# Interface mutations in a minibinder against SdhE

The target is the FAD assembly factor SdhE from Gammaproteobacteria, and the binder is a helical protein of 94 residues.

Target sequence: MSDITQYNRLFWHSRRGMLELDLLLLPFLEEVYRDLPAEDQKRYEQLLTCEDTDMFEWFMQRSQPKDPELRRIVELIIKHAGPV

Starting binder sequence: PSEREAERLFQKAVRALLFLKQMGISGKKQMKNLRRYMIRFARRNMGDPNAVRRVNFEFDRLERYYEARGGFDPNNPEHLRALRKAMRAILLGQ

This is the structural model for those sequences.
């Protein structure tokens, strides 16, 4: 599978239609994803199967994912988006 | 996009920027992320070959404006008026 085809597929799934998530996920995809270890790339792909409302609550830090794999990738995205 | 569609996108942008602020994301990163979105929006949804140029022009101007005022704050009505004007200029070709 070519990197361009994989990137386009991930971009399409990362675009949620909820602008809050788009402004968070798309910068992460463009700036961080390609340099992640394979395990974290798979965690990102898993995250994209989740509901927008669940992700919204996790990124707002109103709850945490029950799945440790999802907790890991949510933490990485928050870290990338944060002030530092 | 129509005037109605431009206003709707502006309101969605404000909602999303407030979300990013609540996450602790700096005003500078908020503008960087919105700019990136607007470039993609222009490429995907606007047939105007100058649309991306307008995005870059308007966001360069907004960056200087907000830097002079302590950084972008989506709770500041003056900052939102400047953003609304910039987004309309991009979307309506003005």

The site is mostly helical, with hydrophobic target residues such as L19, L23, L24, F59 and M60 alongside the acidic E20, E30 and E31. All structures and binding effects are computed, not measured. Each design mutates the incumbent, the best binder so far, and is compared with it.

## 1. I25->W

Binder I25, in the loop between helices 1 and 2, rests against target A81. With I25->W, predicted affinity stays about level with the incumbent's.

The tryptophan reaches target L24 and P27 and hydrogen-bonds to the A81 backbone. However, binder N33 loses its hydrogen bond to the backbone of target L23, and binder R36 loses some packing. Gains and losses may cancel, and I25 is kept.

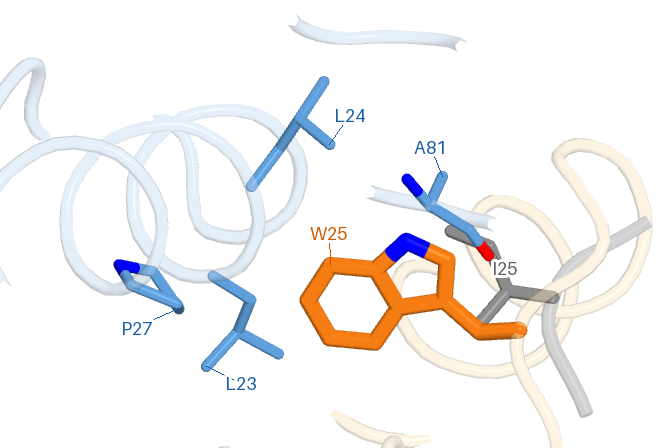
I25->W, with the old side chain in gray, the new one in orange and target L23, L24, P27 and A81 in blue. The close-ups each come from a single predicted structure, whose polar contacts are dashed; some don't hold up in repeat predictions, and the text doesn't count them.

## 2. Q22->H

Binder Q22, in helix 1, lies against target M60. For Q22->H, the model expects binding to rise.

Histidine keeps that contact and adds a hydrogen bond to the M60 backbone. Nearby, binder F19 now meets target F59, and binder M23 meets target I78. The more rigid side chain may help anchor this end of the helix. This design becomes the incumbent.

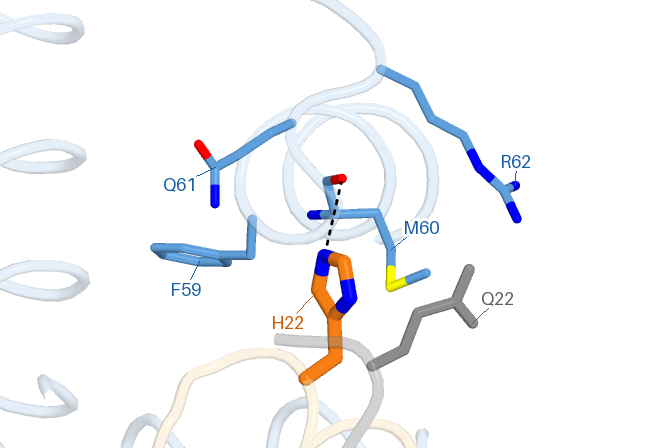
Q22->H beside target F59, M60, Q61 and R62.

## 3. A16->T

Binder A16, in helix 1, sits against target L19 and E20. With A16->T, predicted binding goes down sharply.

The model cannot place this binder reliably, so no new contacts can be assigned. A space that fits a methyl group is probably too tight for branched, polar threonine. A16 stays.

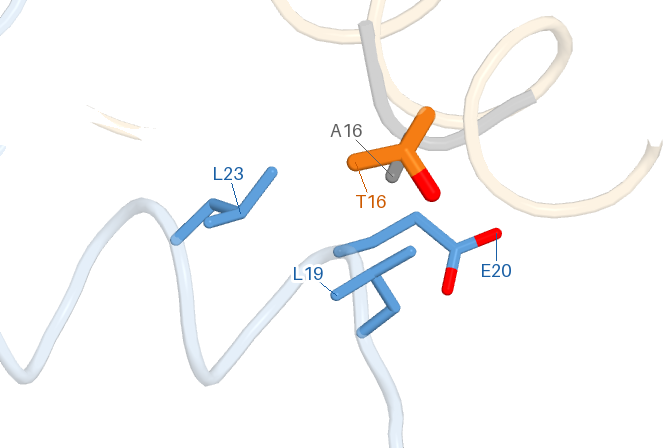
A16->T with target L19, E20 and L23.

## 4. R36->Y

Binder R36, in helix 2, forms salt bridges with target E30 and E31. The prediction for R36->Y is reduced binding.

Tyrosine only grazes the two glutamates, and binder H22 loses its hydrogen bond to target M60. A bulky aromatic ring may sit poorly beside this acidic patch and shift the binder. R36 is retained.

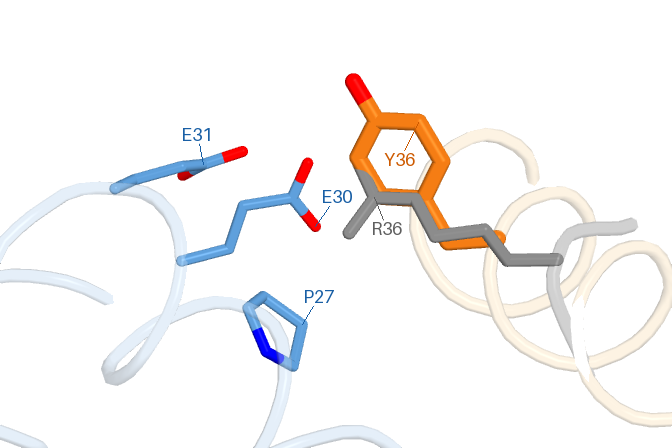
R36->Y near target P27, E30 and E31.

## 5. R44->L

Binder R44, in helix 2, lies near target R15, another positive charge. With R44->L, the modelled association seems to deteriorate.

Leucine removes the like-charge pairing and contacts target F11, but binder H22 loses its hydrogen bond and binder M23 leaves target I78. The new hydrophobic contact may draw the binder away from a better fit elsewhere. The mutation is dropped.

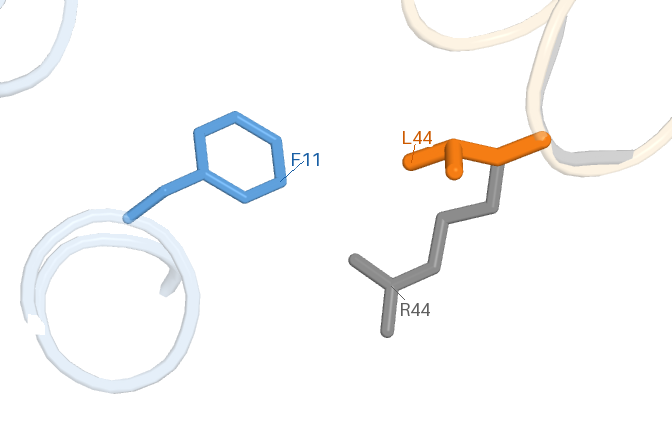
R44->L near target F11, with the old binder superimposed on the new pose.

## 6. A13->H

Binder A13, in helix 1, makes only marginal contact with target L19. Placed in the incumbent, A13->H appears strongly unfavorable to predicted binding.

Histidine packs against target L19, while binder F19 loses target F59. These small changes do not explain so large a drop, though the ring may crowd the helix against the target. A13 remains.

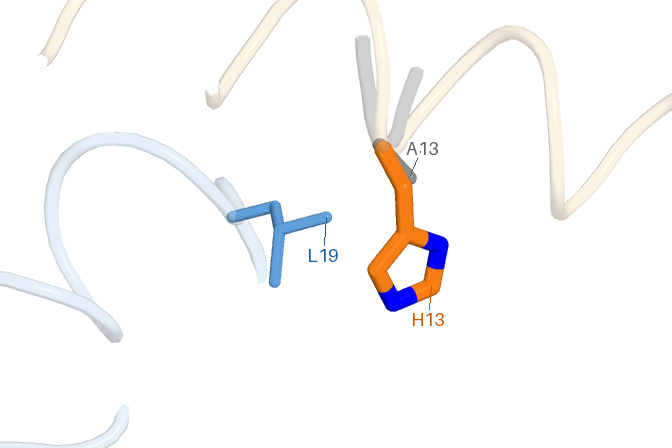
A13->H next to target L19.

## 7. M23->I and K29->R

Binder M23, in helix 1, touches target L24, F59, I78 and A81, while binder K29, in helix 2, scarcely reaches target E31 and H80. With M23->I and K29->R together, predicted affinity improves greatly over the incumbent.

Isoleucine packs against target F59 and I78, and arginine forms a salt bridge with target E31 and a hydrogen bond with H80. A less flexible hydrophobic side chain and new polar contacts could each help, and this design alone cannot separate them. Both mutations are carried forward.

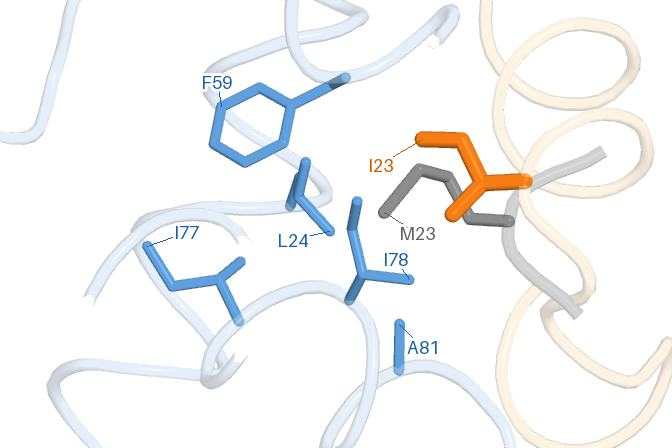
M23->I among target L24, F59, I77, I78 and A81.

## 8. Y37->V

Binder Y37, in helix 2, covers target L19 and L23. For Y37->V, the model expects binding to fall steeply.

Valine still touches both leucines, but binder H22 loses its hydrogen bond and binder I23 loses target F59. The smaller side chain probably buries less of the hydrophobic patch, and valine also suits a helix less well. Y37 is kept.

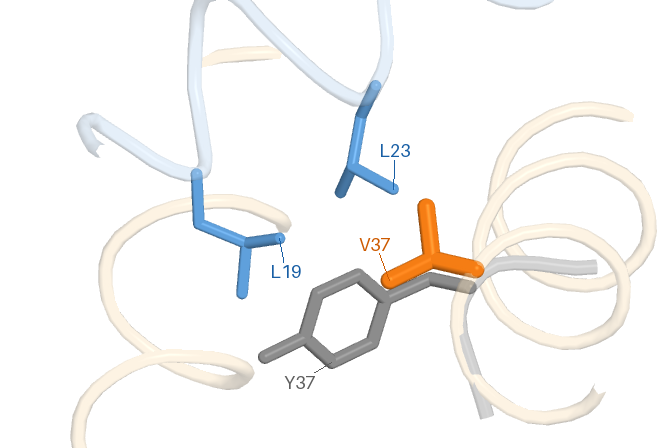
Y37->V with target L19 and L23.

## 9. R36->N

Binder R36 still pairs with target E30 and E31. With R36->N, predicted binding stays roughly where it is.

Asparagine makes no lasting target contact, while binder N33 gains packing against target L23. The salt bridges thus seem dispensable here, suggesting that tyrosine's penalty in an earlier incumbent owes more to bulk than to lost charge. The incumbent is unchanged.

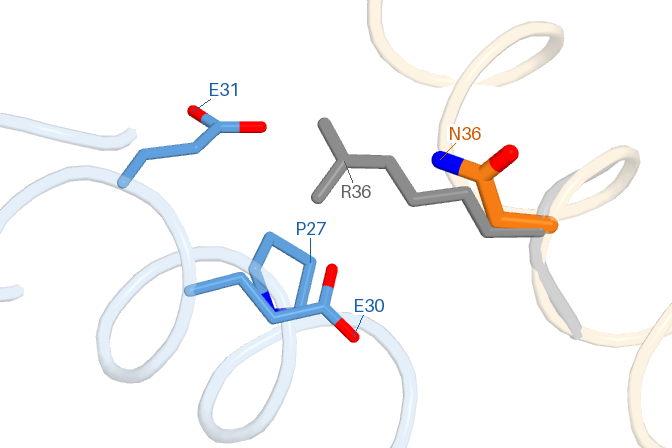
R36->N near target P27, E30 and E31.

## 10. R44->D

Binder R44 remains close to the like-charged target R15. The prediction for R44->D is essentially no change in binding.

Aspartate forms a salt bridge with target R15, and binder I23 loses its contact with target F59. The charge pair may be worth little, as is common where water competes for charged groups. R44 stays.

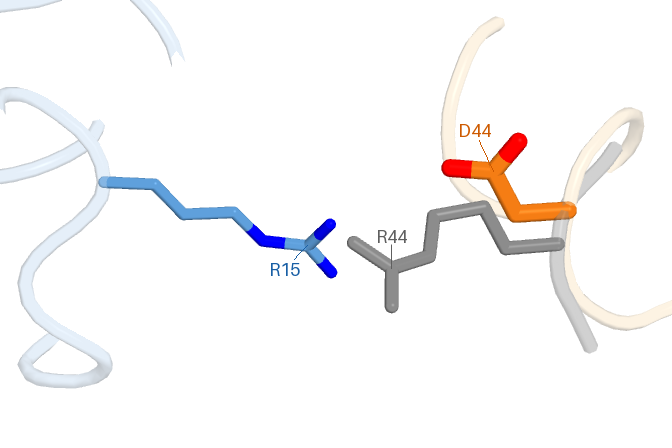
R44->D beside target R15.

## 11. R36->K and R44->K

Binder R36 bridges target E30 and E31, and binder R44 neighbors target R15. With R36->K and R44->K, the modelled association seems to hold.

The lysines reproduce both the salt bridges and the like-charge pairing, so neither position appears to need arginine specifically. Neither mutation is adopted.

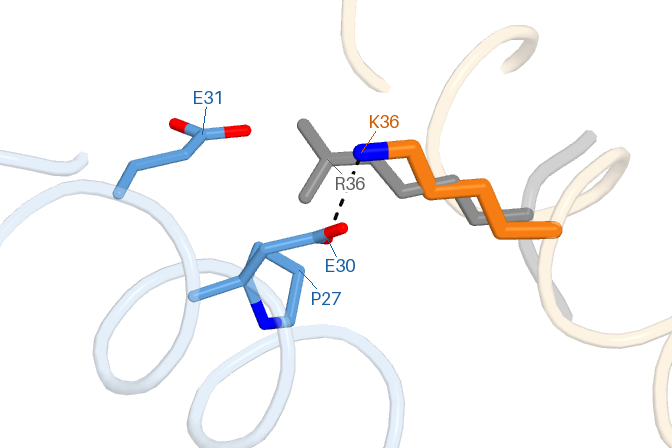
R36->K with target P27, E30 and E31.

## 12. R81->E

Binder R81, in helix 4, has no persistent contact with the target. In the incumbent, R81->E appears inconsequential for predicted binding.

Glutamate makes no stable contact either, so the charge reversal is probably too remote to matter. R81 is retained.

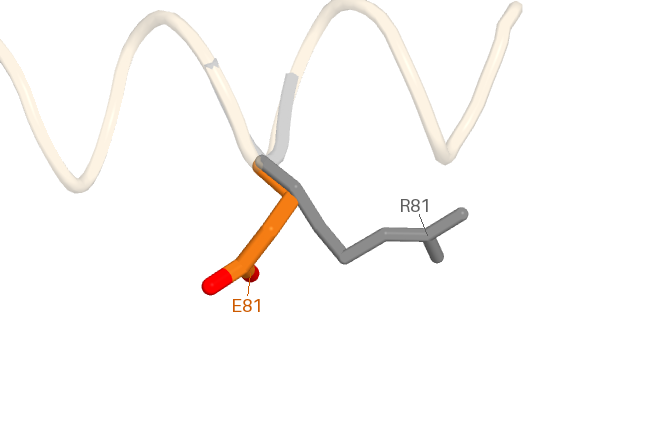
R81->E, with no target residue close enough to be drawn.

## 13. A16->N and G24->V

Binder A16 packs against target L19 and E20, and binder G24, in the loop, brushes target A81 and G82. With A16->N and G24->V, predicted affinity is greatly diminished.

No dependable bound arrangement emerges. Crowding at position 16 would agree with the threonine result, but valine could also strain a loop shaped around glycine. The effects cannot be separated, and both mutations are discarded.

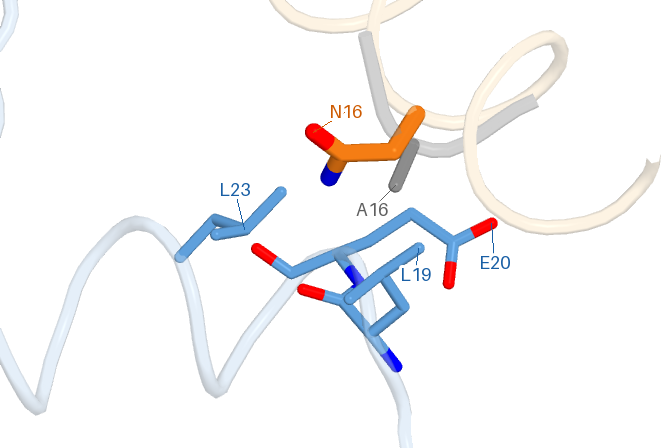
A16->N with target L19, E20 and L23.

## 14. R29->K

Binder R29 forms a salt bridge with target E31 and a hydrogen bond with target H80. For R29->K, the model expects binding to hold.

Lysine gives up the salt bridge and bonds to the backbone of target H80. Because this design keeps I23 while restoring K29, it points to M23->I as the main source of the gain in design 7. The incumbent keeps R29.

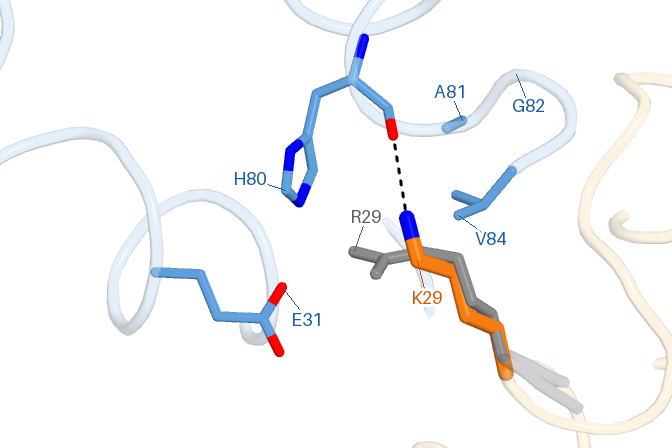
R29->K near target E31, H80, A81, G82 and V84.

## 15. L20->M and N33->L

Binder L20, in helix 1, contacts target L23. Binder N33, in helix 2, hydrogen-bonds to the backbone of that leucine and touches target P27. With L20->M and N33->L, predicted binding goes down sharply.

Both new side chains preserve the packing, but leucine cannot make the hydrogen bond. Binder H22 also loses its hydrogen bond, I23 its contact with target F59, and K32 its salt bridge with target E31. This suggests a broad loosening that cannot be assigned to either mutation alone. Neither is kept.

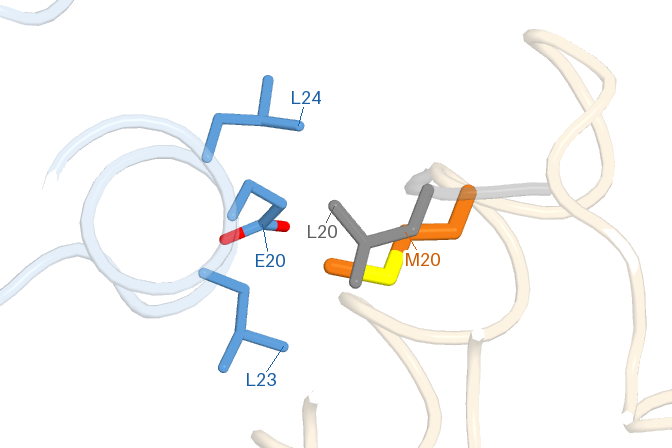
L20->M beside target E20, L23 and L24.

## 16. I25->M

Binder I25 still rests against target A81. The prediction for I25->M is enhanced binding.

Methionine keeps that contact, and binder R29 gains hydrogen bonds to the backbone of target H80 and A81. A flexible, unbranched side chain may let this region settle in a way that isoleucine and tryptophan do not. This design becomes the incumbent.

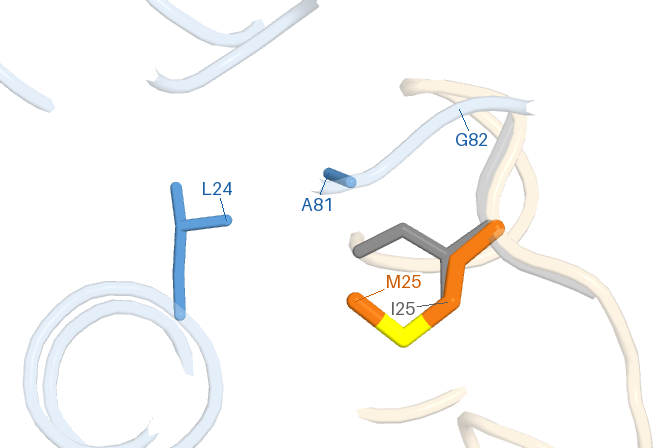
I25->M with target L24, A81 and G82.

## 17. R29->K alongside M25

Binder R29 now packs against and hydrogen-bonds to target H80 and A81, besides pairing with target E31. With R29->K, the modelled association seems to hold.

Lysine retains only a hydrogen bond to the backbone of target H80, and binder L20 loses target L24. As in design 14, arginine's extra contacts apparently add little. R29 is kept.

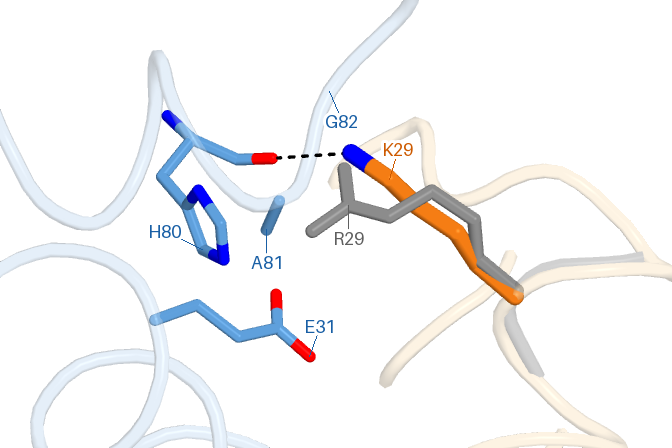
R29->K near target E31, H80, A81 and G82.

## Final design and target preferences

The best binder is design 16, which carries Q22->H, M23->I, I25->M and K29->R. It is predicted to bind far better than the start, with a confidently modelled interface.

Final binder sequence: PSEREAERLFQKAVRALLFLKHIGMSGKRQMKNLRRYMIRFARRNMGDPNAVRRVNFEFDRLERYYEARGGFDPNNPEHLRALRKAMRAILLGQ

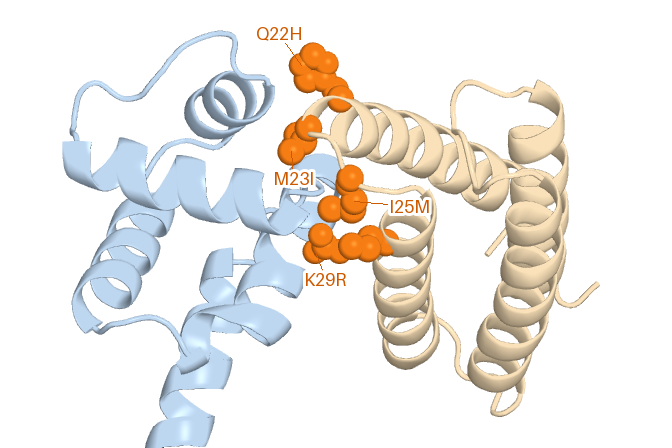
The final complex, with the target in pale blue, the binder in pale orange and side chains that differ from the start as orange spheres.

The predictions favor close hydrophobic packing by binder helices 1 and 2. Binder F19, L20, I23 and Y37 cover target L19, L23, L24, F56, F59, M60 and I78. Among the residues tried, the model prefers isoleucine at binder position 23, flexible methionine at 25 and aromatic tyrosine at 37. It also favors histidine at 22, whose hydrogen bond to the backbone of target M60 disappears in several designs predicted to bind more weakly.

Charged contacts seem less demanding. Binder position 29 accepts arginine or lysine, 36 accepts either of these or asparagine, and 44 accepts either charge. The predictions argue against enlarging binder A13 or A16, shrinking Y37 to valine, placing tyrosine at 36 or leucine at 44, and combining methionine at 20 with leucine at 33.